Designing an antibody Fv against a HicA toxin

The binder covers a patch of strands, flanking loops and one helix face on a bacterial HicA family toxin from a type II toxin-antitoxin system. Every structure and outcome here is computed, and none has been tested by experiment.

Target: MPKFPVDAPKQRVIKSLEILGFRVIREREHISMERENPDGTKTPLTMPNHSKIKASTLRTICTQAGISRDDFLNAYEKT

Starting design: VH: QVQLVQSGAEVRKPGASVKVSCKASGDTFNDYANSWVRQAPGQGLEWMGSIITAWDEIAYAQKFQGRVTITADESTSTAYMELSSLRSEDTAIYYCARSYVYLMDLDSWGKGTLVTVSS VL: DIQMTQSPSTLSASIGDRVTITCRASEGISYFLAWYQQKPGKAPKLLIYKASYLQSGAPSRFSGSGSGTDFTLTISSLQPDDFATYYCQQHYSDGYTFGGGTKLEIK

Co-folded model of the target and the binder:
Amino acid sequence: MPKFPVDAPKQRVIKSLEILGFRVIREREHISMERENPDGTKTPLTMPNHSKIKASTLRTICTQAGISRDDFLNAYEKT
Amino acid sequence: QVQLVQSGAEVRKPGASVKVSCKASGDTFNDYANSWVRQAPGQGLEWMGSIITAWDEIAYAQKFQGRVTITADESTSTAYMELSSLRSEDTAIYYCARSYVYLMDLDSWGKGTLVTVSS
Amino acid sequence: DIQMTQSPSTLSASIGDRVTITCRASEGISYFLAWYQQKPGKAPKLLIYKASYLQSGAPSRFSGSGSGTDFTLTISSLQPDDFATYYCQQHYSDGYTFGGGTKLEIK
């Protein structure tokens, strides 16, 4: 099973999530992003505003936002 | 439903410290933020600080910076708040509360711990 | 810290009344606002999250509105169980500031 990156650069994580349809809605001590789904519902996520994002944090973000590991890693590779 | 069980009432003299605990049920302690909110008699709610262990992140309210220490023990699913250099105006009920990390609204609350600071 | 100004501080109303309580942030906080209900001797209870979403188990007569700086909690038809103190809280940035509270009393 492929692993989440260790200490991923914040900007690369944000761009990966943008590829998956998320847009930044807050950038303070925490970064919040939101995606509008085809059914009209919205999916939020929040991450720490750290220069590097831990693998455990990426796992939590993906679990919370219903993002599969494979979808995130595919987007991450494209950044 | 998450249950938050707080330690019992405390009496302290001015200048002392107090440490309040908050034990949570559940296997996913790291998926939540643990916050401390106090309420002095007849007064409003006052956020003191929060710990998000999954993010190695602790935040303190500016008013309490330097006097409050918030910690957590993942193995026991317990959060702690320690307030030092106590004064009579620190007499209050101290609540622990929990939020999902991406929402931060406090959806679960303990019953509160009365801390009385008297000369 | 972002200041939250809540008004009125005390409100007297009769059963059946439509009640509104307001909360104003000192700067824009988008929808990062929650409302809590607190009865005497009890811990606060989450009522509204994301400014306008009703918490599971809360009565449908409660609604929240607003974004940015101005927010309103509305009770469409006041019931005996609704006499309590209400607090707003911002969670847009650190400080996670509560409003001063609105005590809702029976007229």
């Amino acid at each position: 099973m492929p692993k989440f990156p260790v200490d991923a650069p914040k900007q690369r994580v944000i761009k990966s999530l943008e590829i998956l349809g998320f847009r930044v809605i807050r950038e303070r001590e925490h970064i919040s992003m939101e995606r509008e789904n085809p059914d009209g519902t919205k999916t939020p996520l929040t991450m720490p505003n750290h220069s590097k994002i831990k693998a455990s944090t990426l796992r939590t973000i993906c679990t919370q936002a219903g993002i599969s590991r494979d979808d995130f890693l595919n987007a991450y590779e494209k950044t | 439903q998450v249950q938050l069980v707080q330690s019992g009432a405390e009496v302290r003299k001015p200048g002392a410290s107090v440490k309040v605990s908050c034990k949570a049920s559940g296997d996913t302690f790291n998926d939540y933020a643990n916050s401390w909110v106090r309420q002095a008699p007849g007064q409003g709610l006052e956020w003191m600080g929060s710990i998000i262990t999954a993010w190695d992140e602790i935040a303190y309210a500016q008013k309490f910076q330097g006097r409050v220490t918030i910690t957590a023990d993942e193995s026991t699913s317990t959060a702690y708040m320690e307030l030092s250099s106590l004064r009579s105006e620190d007499t209050a009920i101290y609540y622990c509360a929990r939020s999902y990390v991406y929402l931060m609204d406090l959806d679960s609350w303990g019953k509160g711990t009365l801390v009385t600071v008297s000369s | 810290d972002i200041q939250m100004t809540q008004s009125p501080s005390t409100l007297s109303a009769s059963i059946g009344d439509r009640v509104t309580i307001t909360c104003r942030a000192s700067e824009g906080i988008s929808y990062f606002l929650a409302w809590y209900q607190q009865k005497p001797g009890k811990a606060p209870k989450l009522l509204i999250y994301k400014a306008s979403y009703l918490q599971s188990g809360a009565p449908s007569r409660f609604s929240g509105s607003g974004s940015g700086t101005d927010f309103t909690l509305t009770i469409s038809s006041l019931q005996p169980d609704d006499f309590a103190t209400y607090y707003c809280q911002q969670h847009y940035s650190d400080g996670y500031t509560f409003g001063g509270g609105t005590k809702l009393e029976i007229k």

Numbering runs sequentially along each chain. Binder residues are marked heavy or light, and all others belong to the target. Each trial is compared with the parent, the best design so far, which stays unless a new one is named.

1. Problem: What do light Phe32Leu, Ser93Arg and Asp94Leu do together? Solution: They bring a large predicted loss. In the parent, light Phe32 lies against target Ile25, Arg26 and Ser32, light Ser93 against Arg28, and light Asp94 against Glu29. The variant has no reliable placement, and no single replacement can be blamed.

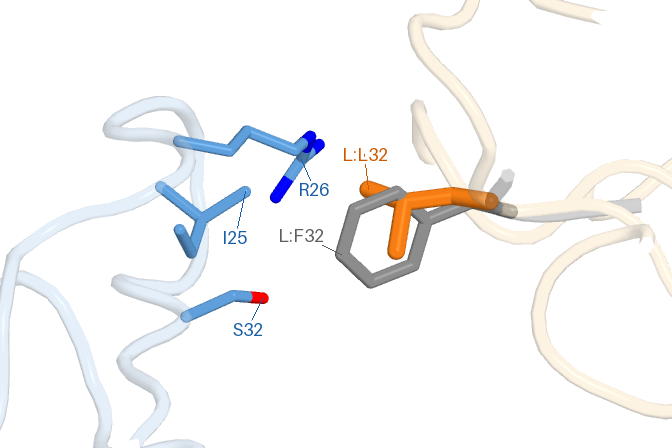
Light Phe32Leu near target Ile25, Arg26 and Ser32, with the old side chain gray, the new one orange and target residues blue. In every panel, a dashed line is a polar contact in that particular model; the description keeps to bonds found in a majority of the models.

2. Problem: How does light Tyr31Trp fare? Solution: Predicted binding is essentially unchanged. Tryptophan still covers target Ile25 but lacks the tyrosine's hydrogen bond to Glu34, suggesting that this bond is dispensable while a ring stays in contact.

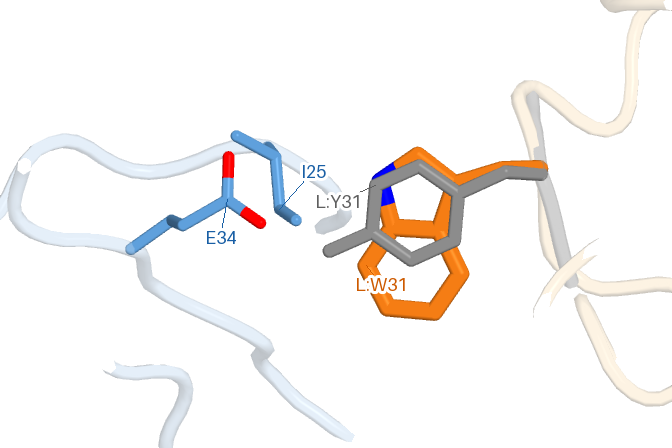
Light Tyr31Trp near target Ile25 and Glu34.

3. Problem: What follows from light Tyr31Phe with Phe32Leu? Solution: The pair underperforms in silico. Both positions lose target Ile25, and light Phe31 holds no lasting contact at all. Other light-chain contacts with Arg26 and Arg28 also go, so these rings may help seat the neighbouring loops.

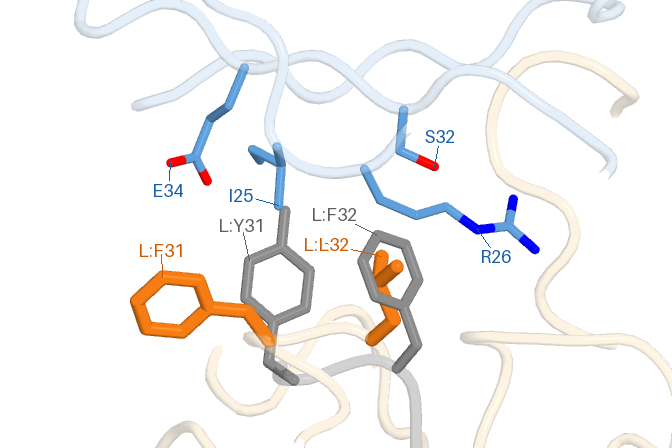
Light Tyr31Phe and Phe32Leu near target Ile25, Arg26, Ser32 and Glu34.

4. Problem: What is the effect of light Tyr96Val? Solution: The variant is predicted to bind more weakly. Tyrosine only grazes target His30 and valine makes no lasting contact, while small gains and losses appear elsewhere. The contacts do not clearly explain the result.

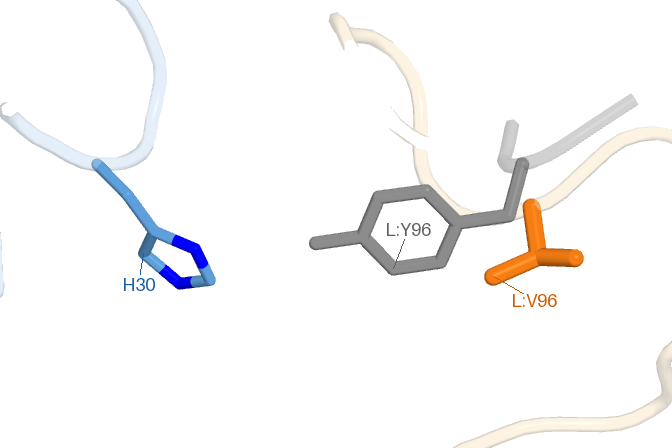
Light Tyr96Val near target His30.

5. Problem: What happens with light Tyr92Glu? Solution: Predicted binding is much weaker. The tyrosine rests against target Arg26 and Arg28, with its backbone hydrogen-bonded to Arg26, whereas the variant cannot be placed reliably. These arginines apparently favor a broad ring here over an opposite charge.

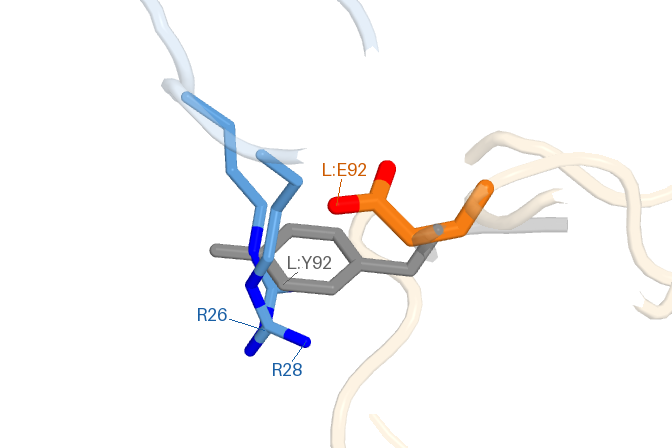
Light Tyr92Glu near target Arg26 and Arg28.

6. Problem: How do heavy Trp55Phe and Glu57Lys fare together? Solution: They underperform badly in silico. Heavy Trp55 covers target His30, Thr46, Met47 and Pro48, and heavy Glu57 hydrogen-bonds to His30. Shrinking the ring while reversing the charge leaves no dependable pose, and this trial cannot separate the two effects.

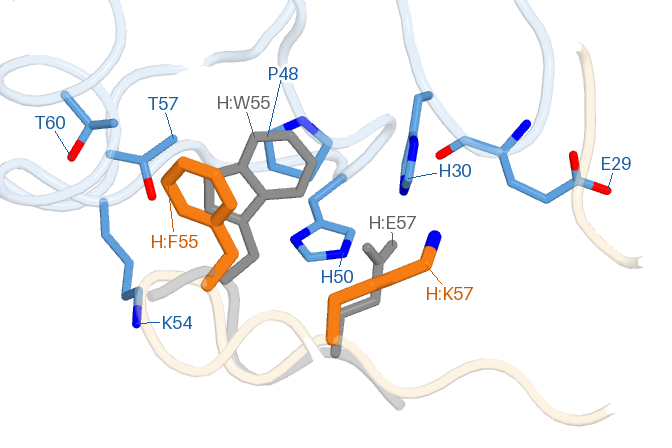
Heavy Trp55Phe and Glu57Lys, laid onto the parent's pose, near target His30, Pro48, His50 and Lys54.

7. Problem: What comes of heavy Tyr100Arg with light Ser93Pro? Solution: The result is a predicted loss. Heavy position 100 goes from brushing target Gln64 to a backbone hydrogen bond with it, and light position 93 moves from Arg28 to Arg26. The binder shifts, gaining heavy-chain bonds to Ser56, Arg59 and Thr60 but losing light-chain backbone bonds to Arg26, apparently a poor exchange.

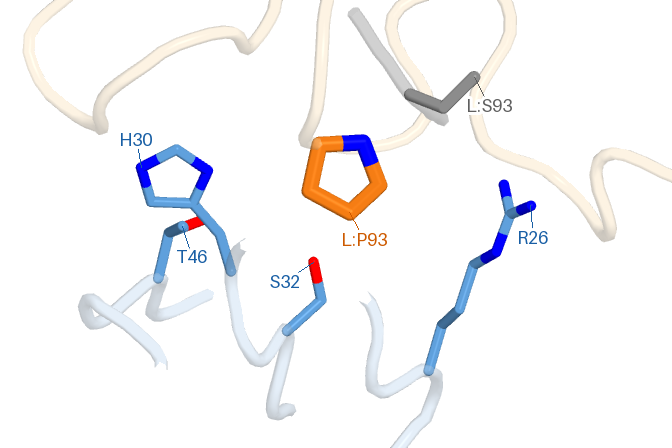
Light Ser93Pro, with the old binder laid onto the new pose, near target Arg26, His30, Ser32 and Thr46.

8. Problem: What does heavy Met104Glu do? Solution: The variant is predicted to bind more tightly and becomes the parent. Methionine has no lasting contact, whereas glutamate forms a salt bridge with target Arg26 and a hydrogen bond to His30. A carboxylate suits both partners, which probably explains the gain. Light Ser93 also gains a hydrogen bond to Arg28.

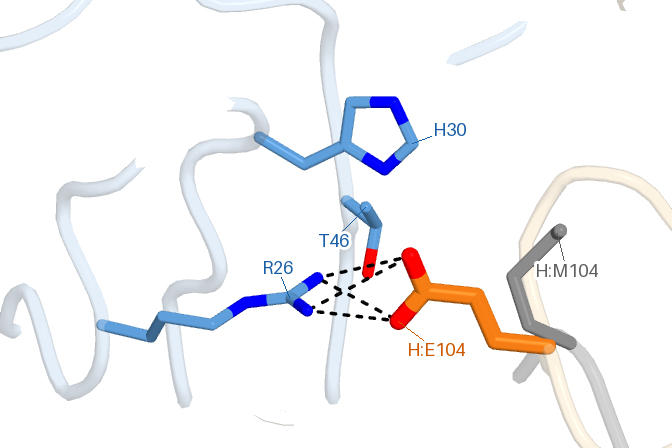
Heavy Met104Glu near target Arg26, His30 and Thr46.

9. Problem: How do heavy Ala54Gln and light Phe32Tyr perform? Solution: Together they give a predicted loss. Heavy position 54 trades its backbone hydrogen bond to target Lys54 for packing and hydrogen bonding with Thr60, while light Tyr32 keeps the phenylalanine's partners. These contacts leave the cause unclear.

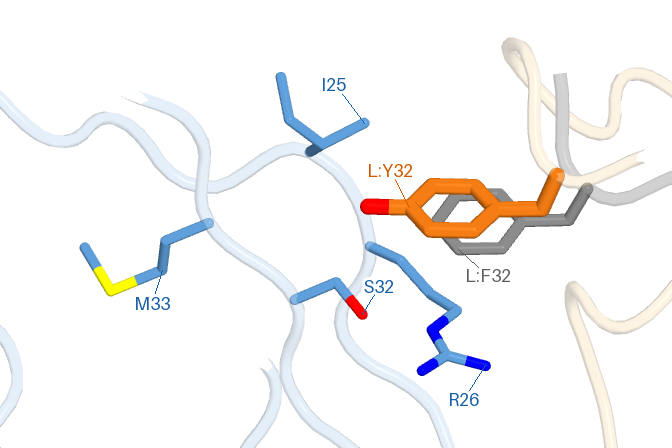
Light Phe32Tyr near target Ile25, Arg26, Ser32 and Met33.

10. Problem: What follows from heavy Ala54Tyr and Trp55Leu with light His91Glu? Solution: The variant is predicted to bind far more weakly. Heavy Tyr54 meets target Thr60 instead of Lys54, and light Glu91 keeps the backbone bond to Arg26. Heavy Leu55 touches Pro48 and Thr57 but gives up His30, Thr46 and Met47, making the missing ring a plausible contributor.

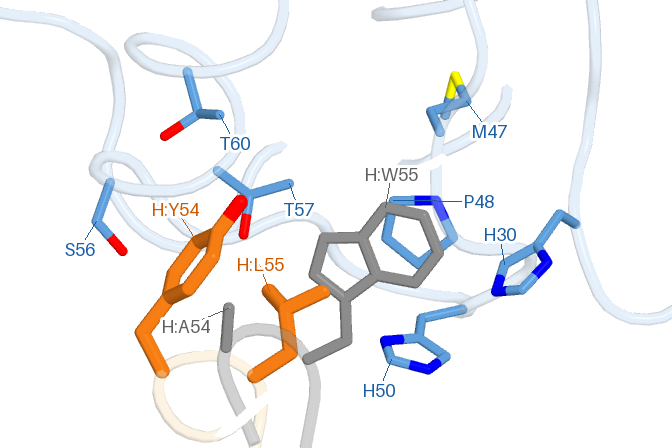
Heavy Ala54Tyr and Trp55Leu near target His30, Met47, Pro48, Thr57 and Thr60.

11. Problem: What do light Glu27Tyr, Ser93Trp and Tyr96Asn do? Solution: The predicted loss is large. Light position 27 loses its salt bridge with target Arg28, light Trp93 touches Arg28 without the serine's hydrogen bond, and light Asn96 loses a faint contact with His30. Light Tyr92's backbone bond to Arg26 goes too, so a looser hold on both arginines may be responsible.

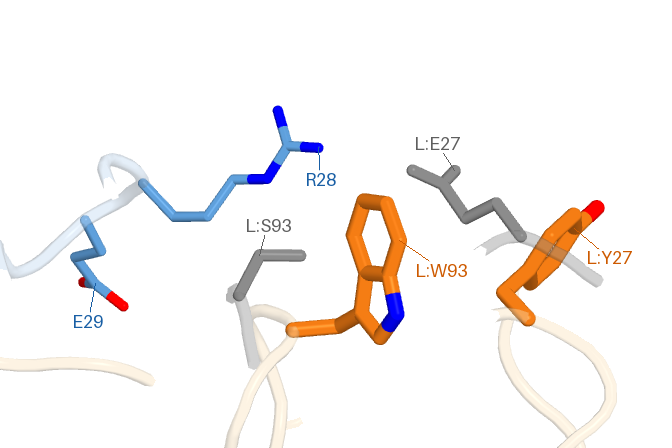
Light Glu27Tyr and Ser93Trp near target Arg28 and Glu29.

12. Problem: What is the effect of heavy Glu104Leu? Solution: It underperforms in silico. Leucine only skims target Arg26 and His30, without the glutamate's salt bridge or hydrogen bond. Since methionine also does worse, the site appears to reward polar pairing over hydrophobic bulk.

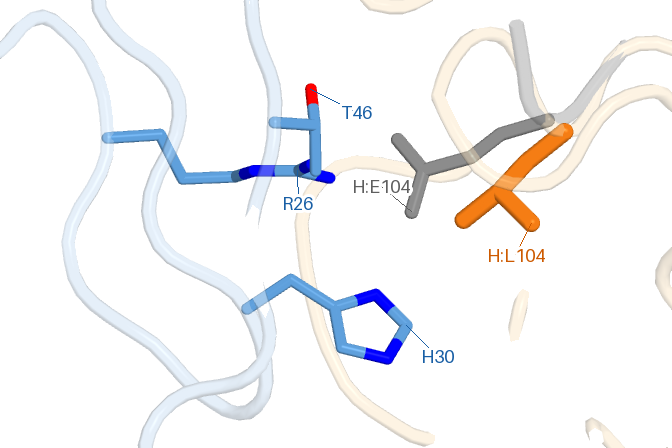
Heavy Glu104Leu near target Arg26, His30 and Thr46.

13. Problem: What happens with heavy Trp55Lys and Tyr102Ser plus light Phe32Asp? Solution: Predicted binding falls sharply. The replacements remove rings from the target's Pro48 patch, Gln64 and the Ile25 patch respectively, and no reliable pose remains. Charges probably suit the nonpolar surfaces poorly, though the effects cannot be separated.

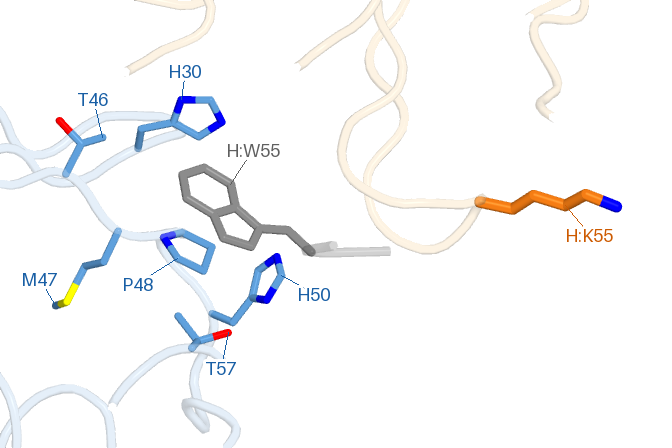
Heavy Trp55Lys, laid onto the parent's pose, near target His30, Thr46, Met47 and Pro48.

14. Problem: How does heavy Ala54Gly with light Tyr92Arg fare? Solution: This is a large predicted loss. With no trustworthy placement, neither heavy Ala54's backbone bond to target Lys54 nor light Tyr92's hold on Arg26 and Arg28 can be traced in the variant. Repulsion between arginines is possible, but the failure of glutamate at light position 92 also points to the missing ring.

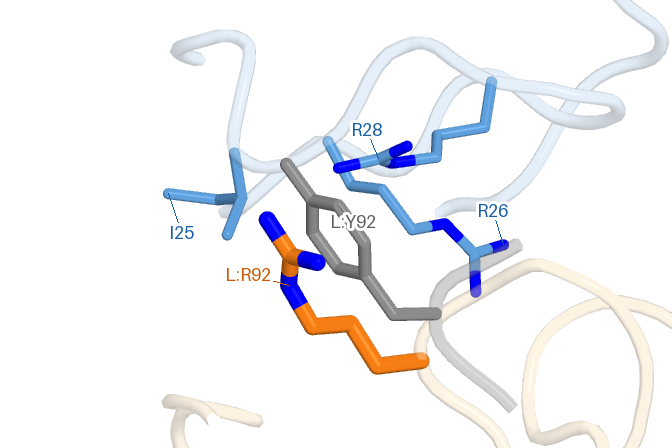
Light Tyr92Arg near target Ile25, Arg26 and Arg28.

15. Problem: What comes of heavy Asp31Leu, Trp55Phe and Tyr102Asn? Solution: The variant outperforms in silico and becomes the parent. Heavy position 31, previously idle, now packs against target Thr63 and Gln64 and makes a backbone bond to Gln64. Heavy Phe55 keeps the tryptophan's partners and adds Thr57. Heavy Asn102 retains the tyrosine's contact with Gln64, adds packing on Pro44 and Leu45, and hydrogen-bonds to the Pro44 and Gln64 backbones and, through its own backbone, to Thr46. Credit cannot be divided, but the tolerance of heavy Phe55 here casts suspicion on heavy Glu57Lys in trial 6.

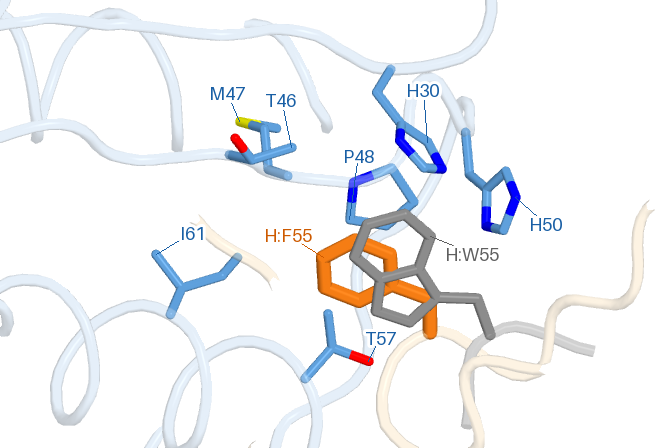
Heavy Trp55Phe near target His30, Thr46, Met47, Pro48 and Thr57.

16. Problem: What do heavy Leu31Phe and light Ser30Leu do together? Solution: They yield a predicted gain, and the variant becomes the parent. Heavy Phe31 extends the leucine's packing to target Thr60, though the backbone bond to Gln64 goes. Light Leu30 reaches Ile25, where serine made no lasting contact. Broader nonpolar coverage at either site or both probably helps.

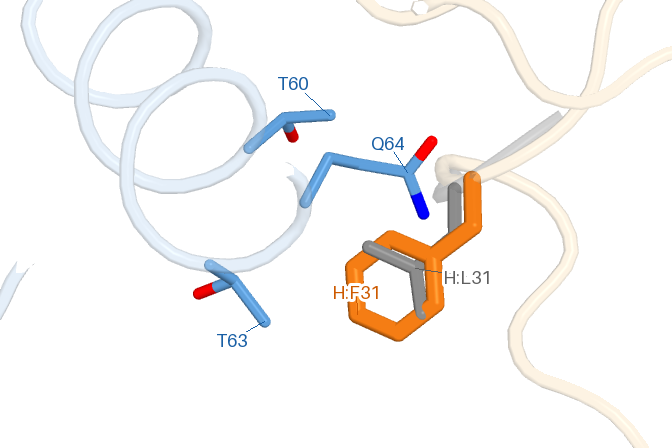
Heavy Leu31Phe near target Thr60, Thr63 and Gln64.

17. Problem: How does heavy Glu57Thr perform? Solution: Binding is predicted to be weaker. In this parent, the glutamate hydrogen-bonds to target His30 and His50 and packs against His50. Threonine hardly reaches either, suggesting that the position needs a longer hydrogen-bond acceptor.

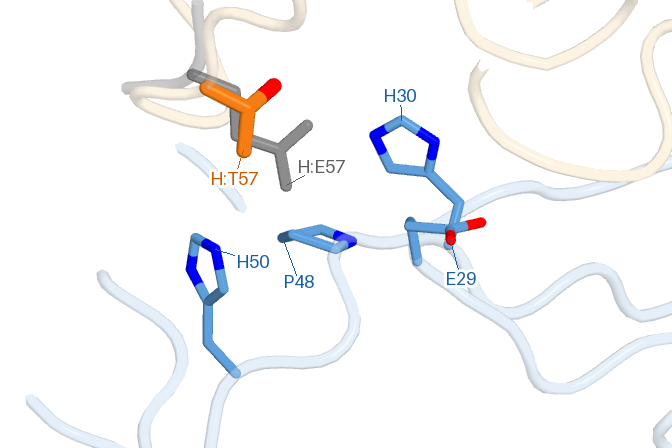
Heavy Glu57Thr near target Glu29, His30, Pro48 and His50.

18. Problem: What follows from heavy Glu57Leu with light His91Glu and Ser93Glu? Solution: The combination underperforms by a wide margin in silico. Heavy Leu57 touches target Pro48 and His50 but cannot hydrogen-bond to the histidines, and light Glu91 keeps the backbone bond to Arg26. Light Glu93 adds a salt bridge with Arg28 but sits near the like-charged Glu29. Some contacts with His30, Ile25 and Glu34 vanish elsewhere, and these costs together seem to outweigh the new bridge.

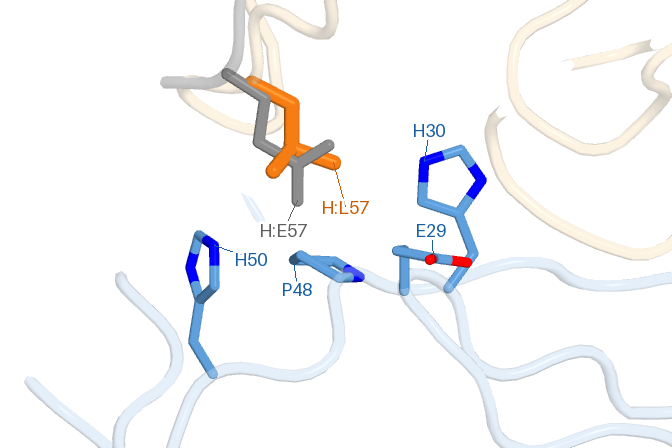
Heavy Glu57Leu near target Glu29, His30, Pro48 and His50.

The best design overall comes from trial 16 and is predicted to bind far more tightly than the start, with a confidently modelled interface. It carries heavy Asp31Phe, Trp55Phe, Tyr102Asn and Met104Glu, and light Ser30Leu.

Final design: VH: QVQLVQSGAEVRKPGASVKVSCKASGDTFNFYANSWVRQAPGQGLEWMGSIITAFDEIAYAQKFQGRVTITADESTSTAYMELSSLRSEDTAIYYCARSYVNLEDLDSWGKGTLVTVSS VL: DIQMTQSPSTLSASIGDRVTITCRASEGILYFLAWYQQKPGKAPKLLIYKASYLQSGAPSRFSGSGSGTDFTLTISSLQPDDFATYYCQQHYSDGYTFGGGTKLEIK

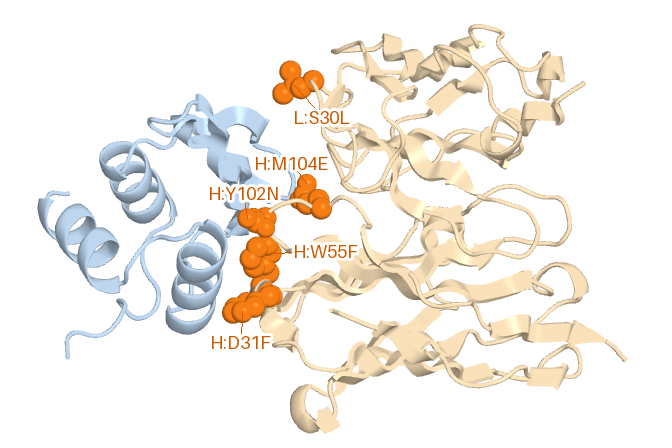
The final complex, with the target pale blue, the binder pale orange and side chains that differ from the start as orange spheres.

The predictions favor acidic side chains facing the target's arginines and histidines at particular places. The clearest cases are heavy Glu104 at target Arg26 and His30, and heavy Glu57 at His30 and His50. The best design also keeps salt bridges from light Glu27 to Arg28, heavy Asp56 to Lys54 and light Lys50 to Glu34.

They favor a ring at light Tyr92, across target Arg26 and Arg28, and retention of light Tyr96. With less certainty, because the replacements come in groups, they favor a ring at heavy position 55 over Met47 and Pro48, heavy Phe31 on the helix, light Leu30 and Phe32 around Ile25, and a compact amide at heavy position 102 to bond with the target backbone. Light position 31 accepts tyrosine or tryptophan.

They weigh against a charge at light position 92, hydrophobic residues at heavy position 104, shortening or removing the acid at heavy position 57, and new contacts gained at the expense of the light chain's backbone bonds to target Arg26.